# An Antibody Fv Against 5-Carboxymethyl-2-hydroxymuconate Delta-Isomerase

The target is 5-carboxymethyl-2-hydroxymuconate Delta-isomerase from Pseudoalteromonas, possibly a single domain of it. The binder is an antibody Fv, a heavy and a light variable domain.

Target sequence: MPHFILEHSANLPIETEALVSQVQQFACACGLFDPTSVKTRAVAFEHFQLGDGKQGFIHLQIHMMAGRTLEQKQMLTEGALKLLLAKVGEHFALSVHCYDLLSDIYRKN

Starting binder, heavy then light chain: VH: QVQLVESGAEVKKPGSSVKVSCKASGGTFSRLNFSWVRQAPGRGLEWMGRFLVLQGKTNYAQNFPGRVTITADKSTSTVYMELRSLTSDDTAVYYCARLDLVIGIDVWGQGTMVTVSS VL: AIRMTQSPSTLSASVGDRVTITCRASQTIDEWLAWYQQKPGKAPKLLIYDASNLESGVPSRFSGSGSGTEFTLTISSLQPDDFATYYCQQQYDSTPLTFGQGTRLEIK

Backbone model:
């Protein structure tokens, strides 16, 4: 059920399909989700401006059902950040945040 | 900085079981993840299973069906691997290792020799 | 399980040589590949993760490359300390993690 959404500058030093695949595999390996329910996607931004002078950016949103502990959420976002840093390096502005979804208002087929 | 110290060598008879311990130091135990890997003499490396401490989750290799149990004791910062129904094919060095979900297996214990002989 | 195949099984080389060890995966593993060095009687030591990222403290003469199914470990100028067995390992499928059969690097 979790959705991993990569928002990124169009200038990544890695193929976007490869980045999506690696985020998918991290999500499947971290032990917090049923691997068959993980959905990962990316959108590129051709026009952007960054206040810190970085070369580009990746922001990862993780939308998941509520119920994980704060420590589990910290492990998830810290691990995902470490993955992104390994892929594109320190000259990119990198950020990860997860969001709790309420089961009463979430619907899927 | 994380260090893994395994229990001593063991000699076992076929049909018995062995339980190897791995004491972790230099980190916060609940934030560590572990893998067990074995190596038969003169052979390559074989993954046995993992334990994700914070999640409380274990996964086992399919080539040890029902024979492996990985557990932990947080009060002693120790992880255990028990292998049951031993045969001579289980003679190997058994490594505990730290598993980082991005880097992989990056810190190794010294290995525990388990010899299974009749 | 993802099968990892290394070549050559044994490699003889002289100090100062450039050596290359290859690793092939039975399916794409993207860049989720690590290289380990193991000396006799010792635990394996991580050299490279994510196909090309050098682990802290590993000499710069080691490098890794590749993606998908084909990967290489290169030692640009072989040193006496590099005499060891080298293993590749995939972590694209984390259960099970699988290793190549190893490449023994011998000094000629």
């Amino acid at each position: 059920m979790p959705h991993f959404i990569l928002e990124h500058s169009a200038n990544l030093p890695i193929e976007t399909e490869a980045l999506v695949s690696q985020v998918q595999q991290f999500a499947c390996a971290c032990g917090l989700f049923d691997p068959t329910s993980v959905k990962t996607r990316a959108v590129a931004f051709e026009h952007f401006q960054l206040g810190d002078g970085k070369q580009g950016f990746i922001h990862l949103q993780i939308h998941m059902m509520a119920g994980r502990t704060l420590e589990q959420k910290q492990m998830l976002t810290e691990g995902a950040l470490k993955l992104l840093l390994a892929k594109v390096g320190e000259h990119f502005a990198l950020s990860v945040h997860c969001y709790d979804l309420l089961s009463d208002i979430y619907r899927k087929n | 900085q994380v260090q893994l110290v395994e229990s001593g060598a063991e000699v076992k008879k076929p049909g018995s079981s062995v339980k190897v311990s791995c004491k972790a130091s230099g980190g916060t135990f609940s934030r560590l993840n572990f893998s067990w890997v074995r190596q038969a003499p003169g052979r390559g490396l074989e993954w046995m299973g993992r334990f994700l401490v914070l999640q409380g989750k274990t996964n086992y290799a399919q080539n040890f069906p029902g024979r492996v149990t990985i557990t932990a004791d947080k009060s002693t910062s120790t992880v255990y691997m028990e292998l049951r129904s031993l045969t001579s094919d289980d003679t190997a060095v058994y490594y505990c290792a730290r598993l980082d979900l991005v880097i992989g297996i990056d810190v190794w214990g010294q290995g525990t020799m388990v010899t299974v002989s009749s | 399980a993802i099968r990892m195949t290394q070549s050559p099984s044994t490699l003889s080389a002289s100090v100062g040589d450039r050596v290359t060890i290859t690793c092939r995966a039975s399916q794409t593993i993207d860049e989720w590949l690590a290289w380990y060095q193991q000396k006799p009687g010792k635990a394996p030591k991580l050299l490279i993760y994510d196909a090309s990222n050098l682990e802290s403290g590993v000499p710069s003469r080691f490098s890794g490359s590749g993606s998908g199914t084909e990967f290489t470990l290169t030692i640009s100028s072989l040193q006496p300390d590099d005499f060891a067995t080298y293993y590749c390992q995939q972590q694209y499928d984390s259960t099970p993690l699988t290793f190549g059969q190893g490449t023994r690097l011998e000094i000629k």

## The site and the starting contacts

Binder residues carry the prefix H: or L: and are numbered sequentially along each chain; residues without a prefix belong to the target. The site is mostly helical. It mixes greasy surface (Phe26, Met75, Leu83) with charge: Lys82 and Lys87 are basic, Glu71 and Glu78 acidic. Gly31 and Leu32 lie in a loop.

In the starting model, H:Asp100 pairs with Lys82 and L:Asp50 with Lys87. H:Leu54 rests on Glu71, Gln72 and Met75, while H:Val102 covers Phe26, Lys82 and Leu83. The light chain adds L:Trp32 against Gln22 and Gln25, and L:Tyr92 against Gln25.

The structures and binding effects described here are all computed predictions; none has been measured. Each design modifies the parent sequence, the best so far, and takes its place only if predicted to bind better.

## CDR-L1 and the tip of CDR-H2

The first design carries L:Asp30→Glu in CDR-L1, where the aspartate hydrogen-bonds to Ser21. According to the prediction, the variant binds the target no differently from the parent sequence, which stays in place. Glutamate keeps the bond to Ser21 and adds one to Gln22, while L:Ser94 loses its contact with Ala29. The longer side chain keeps the acid, which may be why so little changes.

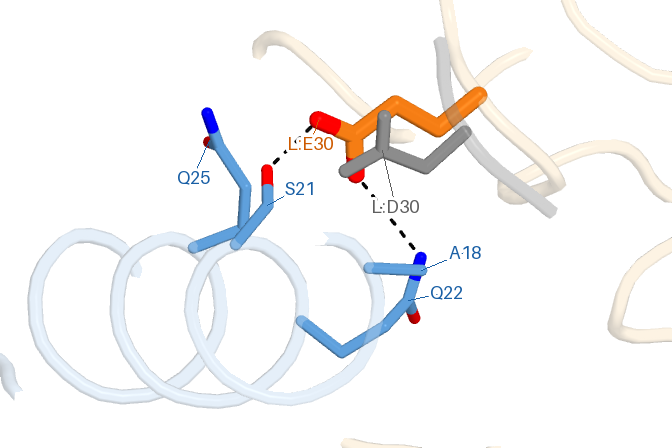
L:Asp30→Glu with target residues Ala18, Ser21, Gln22 and Gln25; the old side chain is gray, the new one orange and the target blue. The close-ups each come from a single predicted structure, whose polar contacts are dashed; some don't hold up in repeat predictions, and the text doesn't count them.

The next replacement is H:Leu54→Val in CDR-H2, at the leucine that packs against Glu71, Gln72 and Met75. With valine introduced, the predicted affinity of the binder for the target falls, and the parent sequence is kept. Valine still touches all three residues, so the contact list explains little, although L:Ser94 again loses Ala29. A smaller side chain probably covers less of this surface.

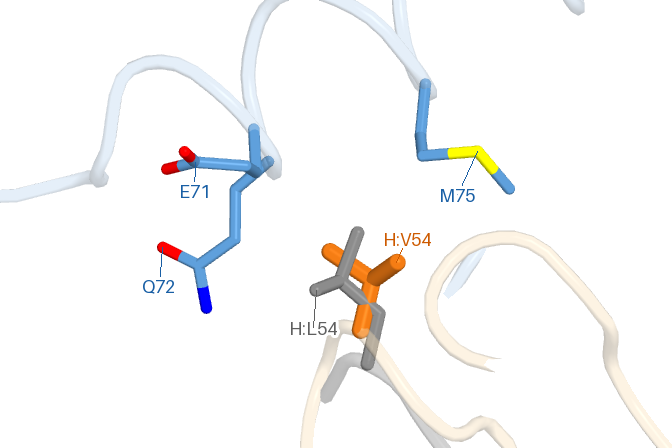
H:Leu54→Val with target residues Glu71, Gln72 and Met75.

## CDR-H1, CDR-H2, CDR-H3 and CDR-L3

Three replacements now arrive together: H:Arg31→Pro, H:Leu52→Gly and L:Tyr92→Met. H:Arg31 only grazes Glu71, Gln74 and Glu78, H:Leu52 has similarly slight contact with Ala29, Cys30 and Gly31, and L:Tyr92 packs on Gln25. Predicted binding strength for this variant seems far lower than for the parent sequence, which remains. The model offers no reliable placement, so new contacts cannot be read. The set removes a positive charge, a greasy side chain and an aromatic ring, any of which could matter.

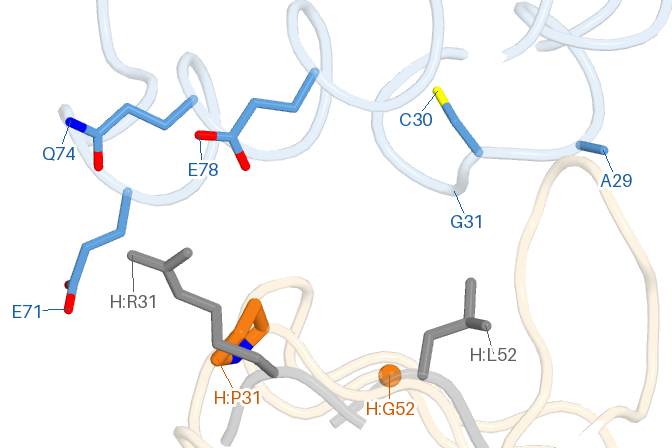
H:Arg31→Pro and H:Leu52→Gly with target residues Ala29, Cys30, Gly31, Glu71, Gln74 and Glu78.

The following design pairs H:Asp100→Tyr with L:Tyr92→Leu. The aspartate forms a salt bridge with Lys82, and the tyrosine packs on Gln25. According to the prediction, the double variant binds the target far worse than the parent sequence, which is retained. Again the pose is too uncertain to interpret. Tyrosine cannot supply the negative charge that pairs with Lys82, a plausible part of the loss, but the two replacements are not separated.

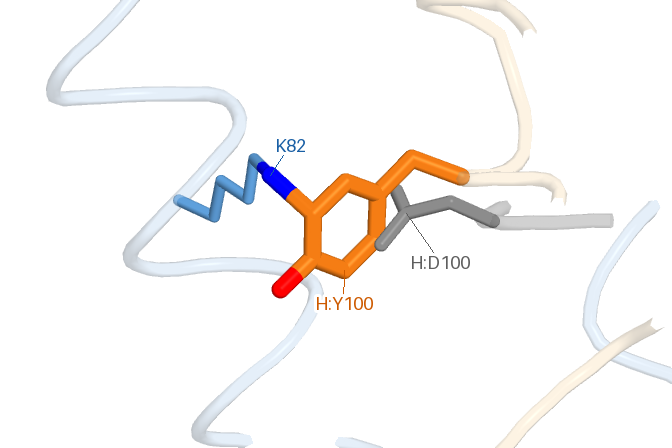
H:Asp100→Tyr with target residue Lys82.

H:Leu52→Phe comes alone, at the leucine lying lightly near Ala29, Cys30 and Gly31. With phenylalanine introduced, the predicted affinity for the target falls, and the parent sequence stands. The ring packs on Gly31, but H:Arg50 loses its hydrogen bond to the backbone of Ala29, H:Val102 its contact with Phe26, and L:Ser94 its contact with Ala29. The larger side chain may disturb its neighbors more than its own contact repays.

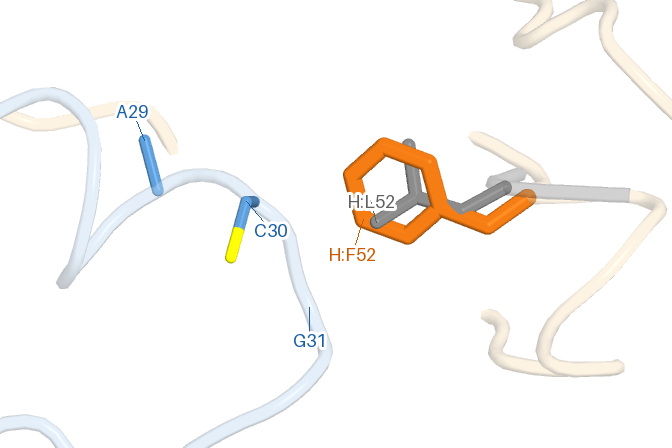
H:Leu52→Phe with target residues Ala29, Cys30 and Gly31.

## CDR-L3, with CDR-H2 and CDR-L1

In CDR-L3, L:Ser94→Tyr joins L:Leu97→Tyr. The serine packs on Ala29; the leucine has no steady target contact. Predicted binding strength for the variant seems higher than for the parent sequence, so both tyrosines carry forward. L:Tyr94 still packs on Ala29, L:Tyr97 still touches nothing steadily, H:Gln55 gains Met75, and the backbone of L:Tyr92 gains a hydrogen bond to Gln25. The larger aromatic at 94 may help, but the pair was tested only together.

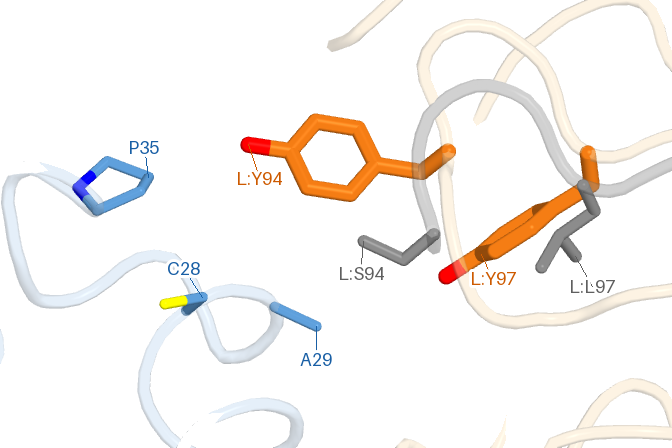
L:Ser94→Tyr and L:Leu97→Tyr with target residues Cys28, Ala29 and Pro35.

The next design combines H:Leu54→Glu, L:Asp30→Gly and L:Tyr92→Met. H:Leu54 packs on Glu71, Gln72 and Met75 and hydrogen-bonds to Gln72 through its backbone, L:Asp30 bonds to Ser21, and L:Tyr92 both packs on Gln25 and bonds to it through its backbone. According to the prediction, this variant binds the target worse than the parent sequence, which is kept. H:Glu54 retains its contacts but sits close to Glu71, L:Gly30 has no steady contact, and L:Met92 keeps only the packing. Repulsion between like charges is a likely contributor, not an isolated cause.

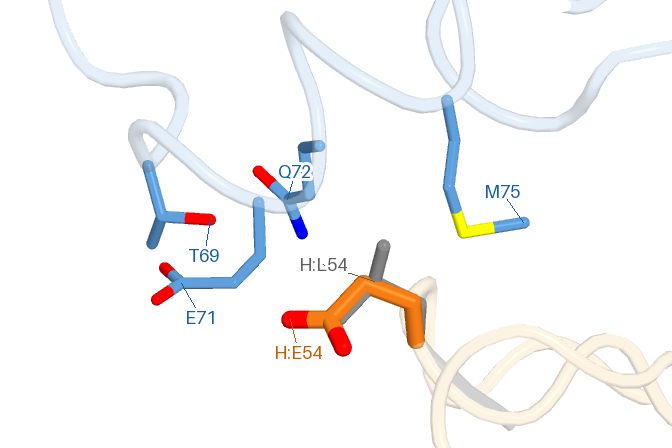
H:Leu54→Glu with target residues Thr69, Glu71, Gln72 and Met75.

## The heavy-chain loops

H:Leu54→Glu returns with H:Ser30→Ile and H:Asp100→Arg. H:Ser30 just reaches Glu71, H:Leu54 packs as before, and H:Asp100 pairs with Lys82. With these three introduced, the predicted affinity for the target drops sharply, and the parent sequence stays. No trustworthy pose emerges. Two charge clashes are the probable trouble, glutamate near Glu71 and arginine facing Lys82, though the design cannot apportion blame.

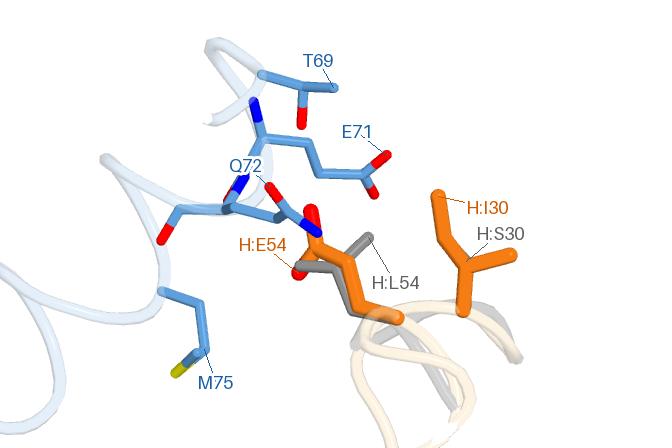
H:Leu54→Glu and H:Ser30→Ile, laid onto the earlier design's pose, with target residues Thr69, Glu71, Gln72 and Met75.

In CDR-H3, H:Leu101→Trp accompanies H:Val102→Asp. The leucine packs on Cys30, and the valine on Phe26, Lys82 and Leu83. Predicted binding strength for the double variant seems far lower than for the parent sequence, which remains. The contacts cannot be resolved with confidence. A charged aspartate suits greasy Phe26 and Leu83 poorly, and tryptophan is much bulkier than leucine; either could be responsible.

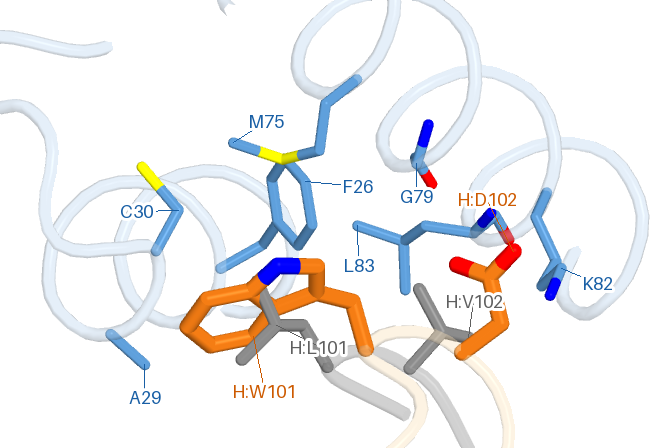
H:Leu101→Trp and H:Val102→Asp, laid onto the earlier design's pose, with target residues Phe26, Ala29, Cys30, Met75, Gly79, Lys82 and Leu83.

Another triple follows: H:Leu52→Arg, H:Leu54→Phe and H:Asp100→Ser. The first leucine makes slight contact with Ala29, Cys30 and Gly31, the second packs on Glu71, Gln72 and Met75, and the aspartate pairs with Lys82. According to the prediction, the variant binds the target far worse than the parent sequence, which is retained. Its interface is not modelled reliably. Serine has no charge to offer Lys82, one possible reason among three changes.

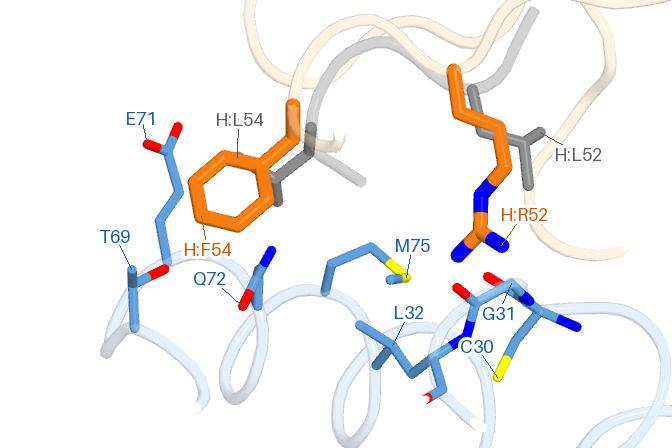
H:Leu54→Phe and H:Leu52→Arg, laid onto the earlier design's pose, with target residues Cys30, Gly31, Leu32, Thr69, Glu71, Gln72 and Met75.

## CDR-H1, CDR-H2 and CDR-L1 together

This design brings H:Leu32→Ile, H:Gln55→Glu and L:Asp30→Glu. H:Leu32 has no steady target contact, H:Gln55 hydrogen-bonds to the backbone of Cys30 and packs on Gly31, Leu32 and Met75, and L:Asp30 bonds to Ser21. With all three introduced, the predicted affinity for the target rises, and they enter the parent sequence. H:Glu55 keeps Gly31 and Leu32 but gives up the other two contacts; L:Glu30 reaches Ser21 and Gln22. Elsewhere, H:Arg31 packs on Met75 and L:Asn53 bonds to the backbone of Ala86. These gains may outweigh the losses, but their source is unclear: L:Asp30→Glu alone made no difference in an earlier parent.

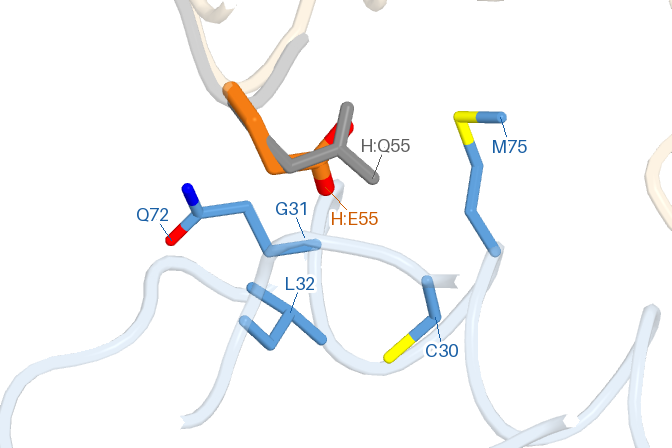
H:Gln55→Glu with target residues Cys30, Gly31, Leu32, Gln72 and Met75.

## CDR-H3 and the light-chain loops

H:Ile103→Val is a single replacement in CDR-H3, where isoleucine packs on Lys82. Predicted binding strength seems level with the parent sequence, which does not change. Valine's contact with Lys82 is fainter. Both side chains are uncharged and greasy, so little may be at stake in the swap.

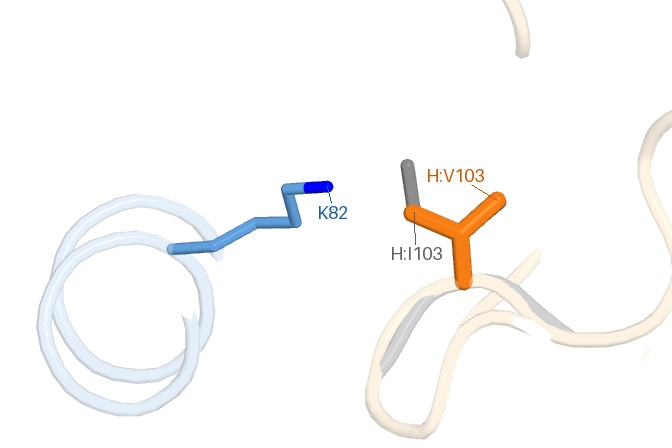
H:Ile103→Val with target residue Lys82.

L:Gln91→Leu follows, also alone, at a CDR-L3 position without steady target contact. According to the prediction, the variant binds the target better than the parent sequence, and leucine is carried forward. It touches nothing on the target itself, but L:Trp32 now packs on Phe26 and L:Asn53 on Ala86. The benefit is therefore probably indirect, and the contacts do not show how it arises.

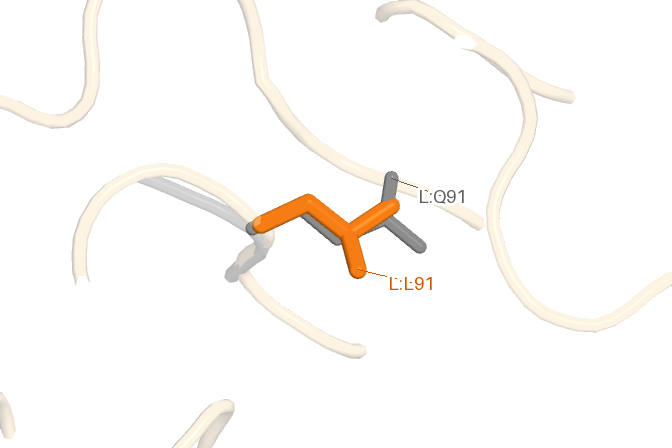
L:Gln91→Leu, with no target residue close enough to be drawn.

Next come H:Asn33→Val, H:Val102→Gln and L:Glu30→Tyr. H:Asn33 has only slight contact with Met75, H:Val102 covers Phe26, Lys82 and Leu83, and L:Glu30 bonds to Ser21. With the trio introduced, the predicted affinity for the target falls steeply, and the parent sequence stays. The model cannot settle on a pose. Polar glutamine is a poorer match than valine for Phe26 and Leu83, which may contribute.

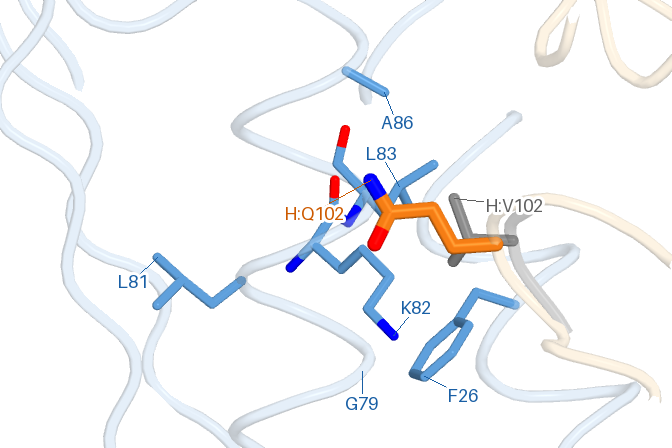
H:Val102→Gln, laid onto the earlier design's pose, with target residues Phe26, Gly79, Leu81, Lys82, Leu83 and Ala86.

The last design holds H:Ile103→Glu, H:Ile105→Leu and L:Pro96→Gly. H:Ile103 packs on Lys82; the other two lack steady target contact. Predicted binding strength for the variant seems higher than for the parent sequence, and all three are adopted. H:Glu103 keeps the packing and adds a salt bridge to Lys82, a natural match of opposite charges. H:Leu101 also gains Phe26, L:Tyr94 gains Cys28, and L:Tyr92 exchanges its backbone bond to Gln25 for a side-chain one. The salt bridge is the clearest candidate, though the other replacements may share the effect.

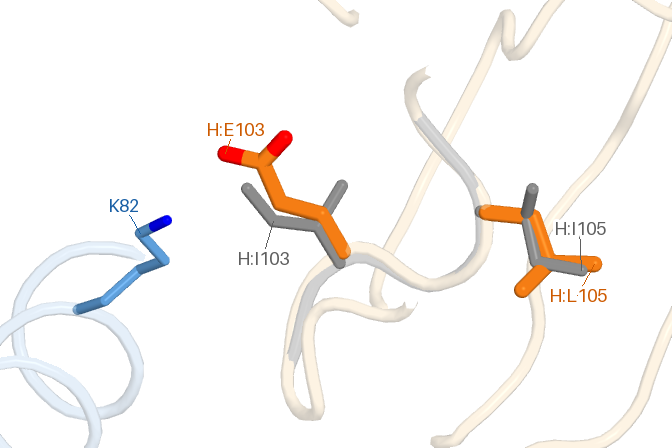
H:Ile103→Glu and H:Ile105→Leu with target residue Lys82.

This last variant is the overall best, and is predicted to bind far better than the starting binder.

Final binder, heavy then light chain: VH: QVQLVESGAEVKKPGSSVKVSCKASGGTFSRINFSWVRQAPGRGLEWMGRFLVLEGKTNYAQNFPGRVTITADKSTSTVYMELRSLTSDDTAVYYCARLDLVEGLDVWGQGTMVTVSS VL: AIRMTQSPSTLSASVGDRVTITCRASQTIEEWLAWYQQKPGKAPKLLIYDASNLESGVPSRFSGSGSGTEFTLTISSLQPDDFATYYCQQLYDYTGYTFGQGTRLEIK

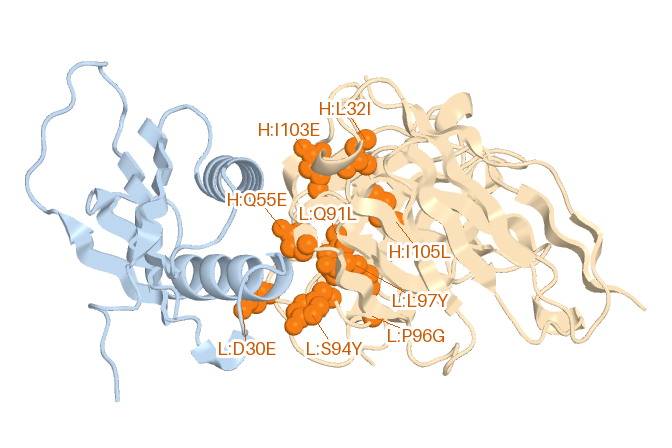
The whole final complex, with the target pale blue, the binder pale orange and the side chains that differ from the start shown as orange spheres.

## What this target wants from a binder

The predictions favor acids facing the basic patch. H:Asp100 and H:Glu103 both pair with Lys82 in the final model, while L:Asp50 and L:Glu31 pair with Lys87. Every design replacing H:Asp100 is predicted to fare far worse, though always alongside other changes. Near Glu71 and Glu78 the preference reverses: H:Arg31 forms salt bridges with both, and acid at H:54 is best avoided.

Greasy surface calls for greasy side chains of suitable size. Leucine is favored at H:54, where valine alone does worse, and at H:52, where phenylalanine alone does worse. At H:102, valine suits Phe26 and Leu83; aspartate and glutamine appear only in strongly losing combinations.

On the light chain, tyrosine is favored at L:92 against Gln25 and at L:94 against Cys28 and Ala29, although neither position was tested alone. Glutamate at L:30 is acceptable, bonding to Ser21. Leucine at L:91 helps in isolation without touching the target, a reminder that residues behind the interface deserve attention too.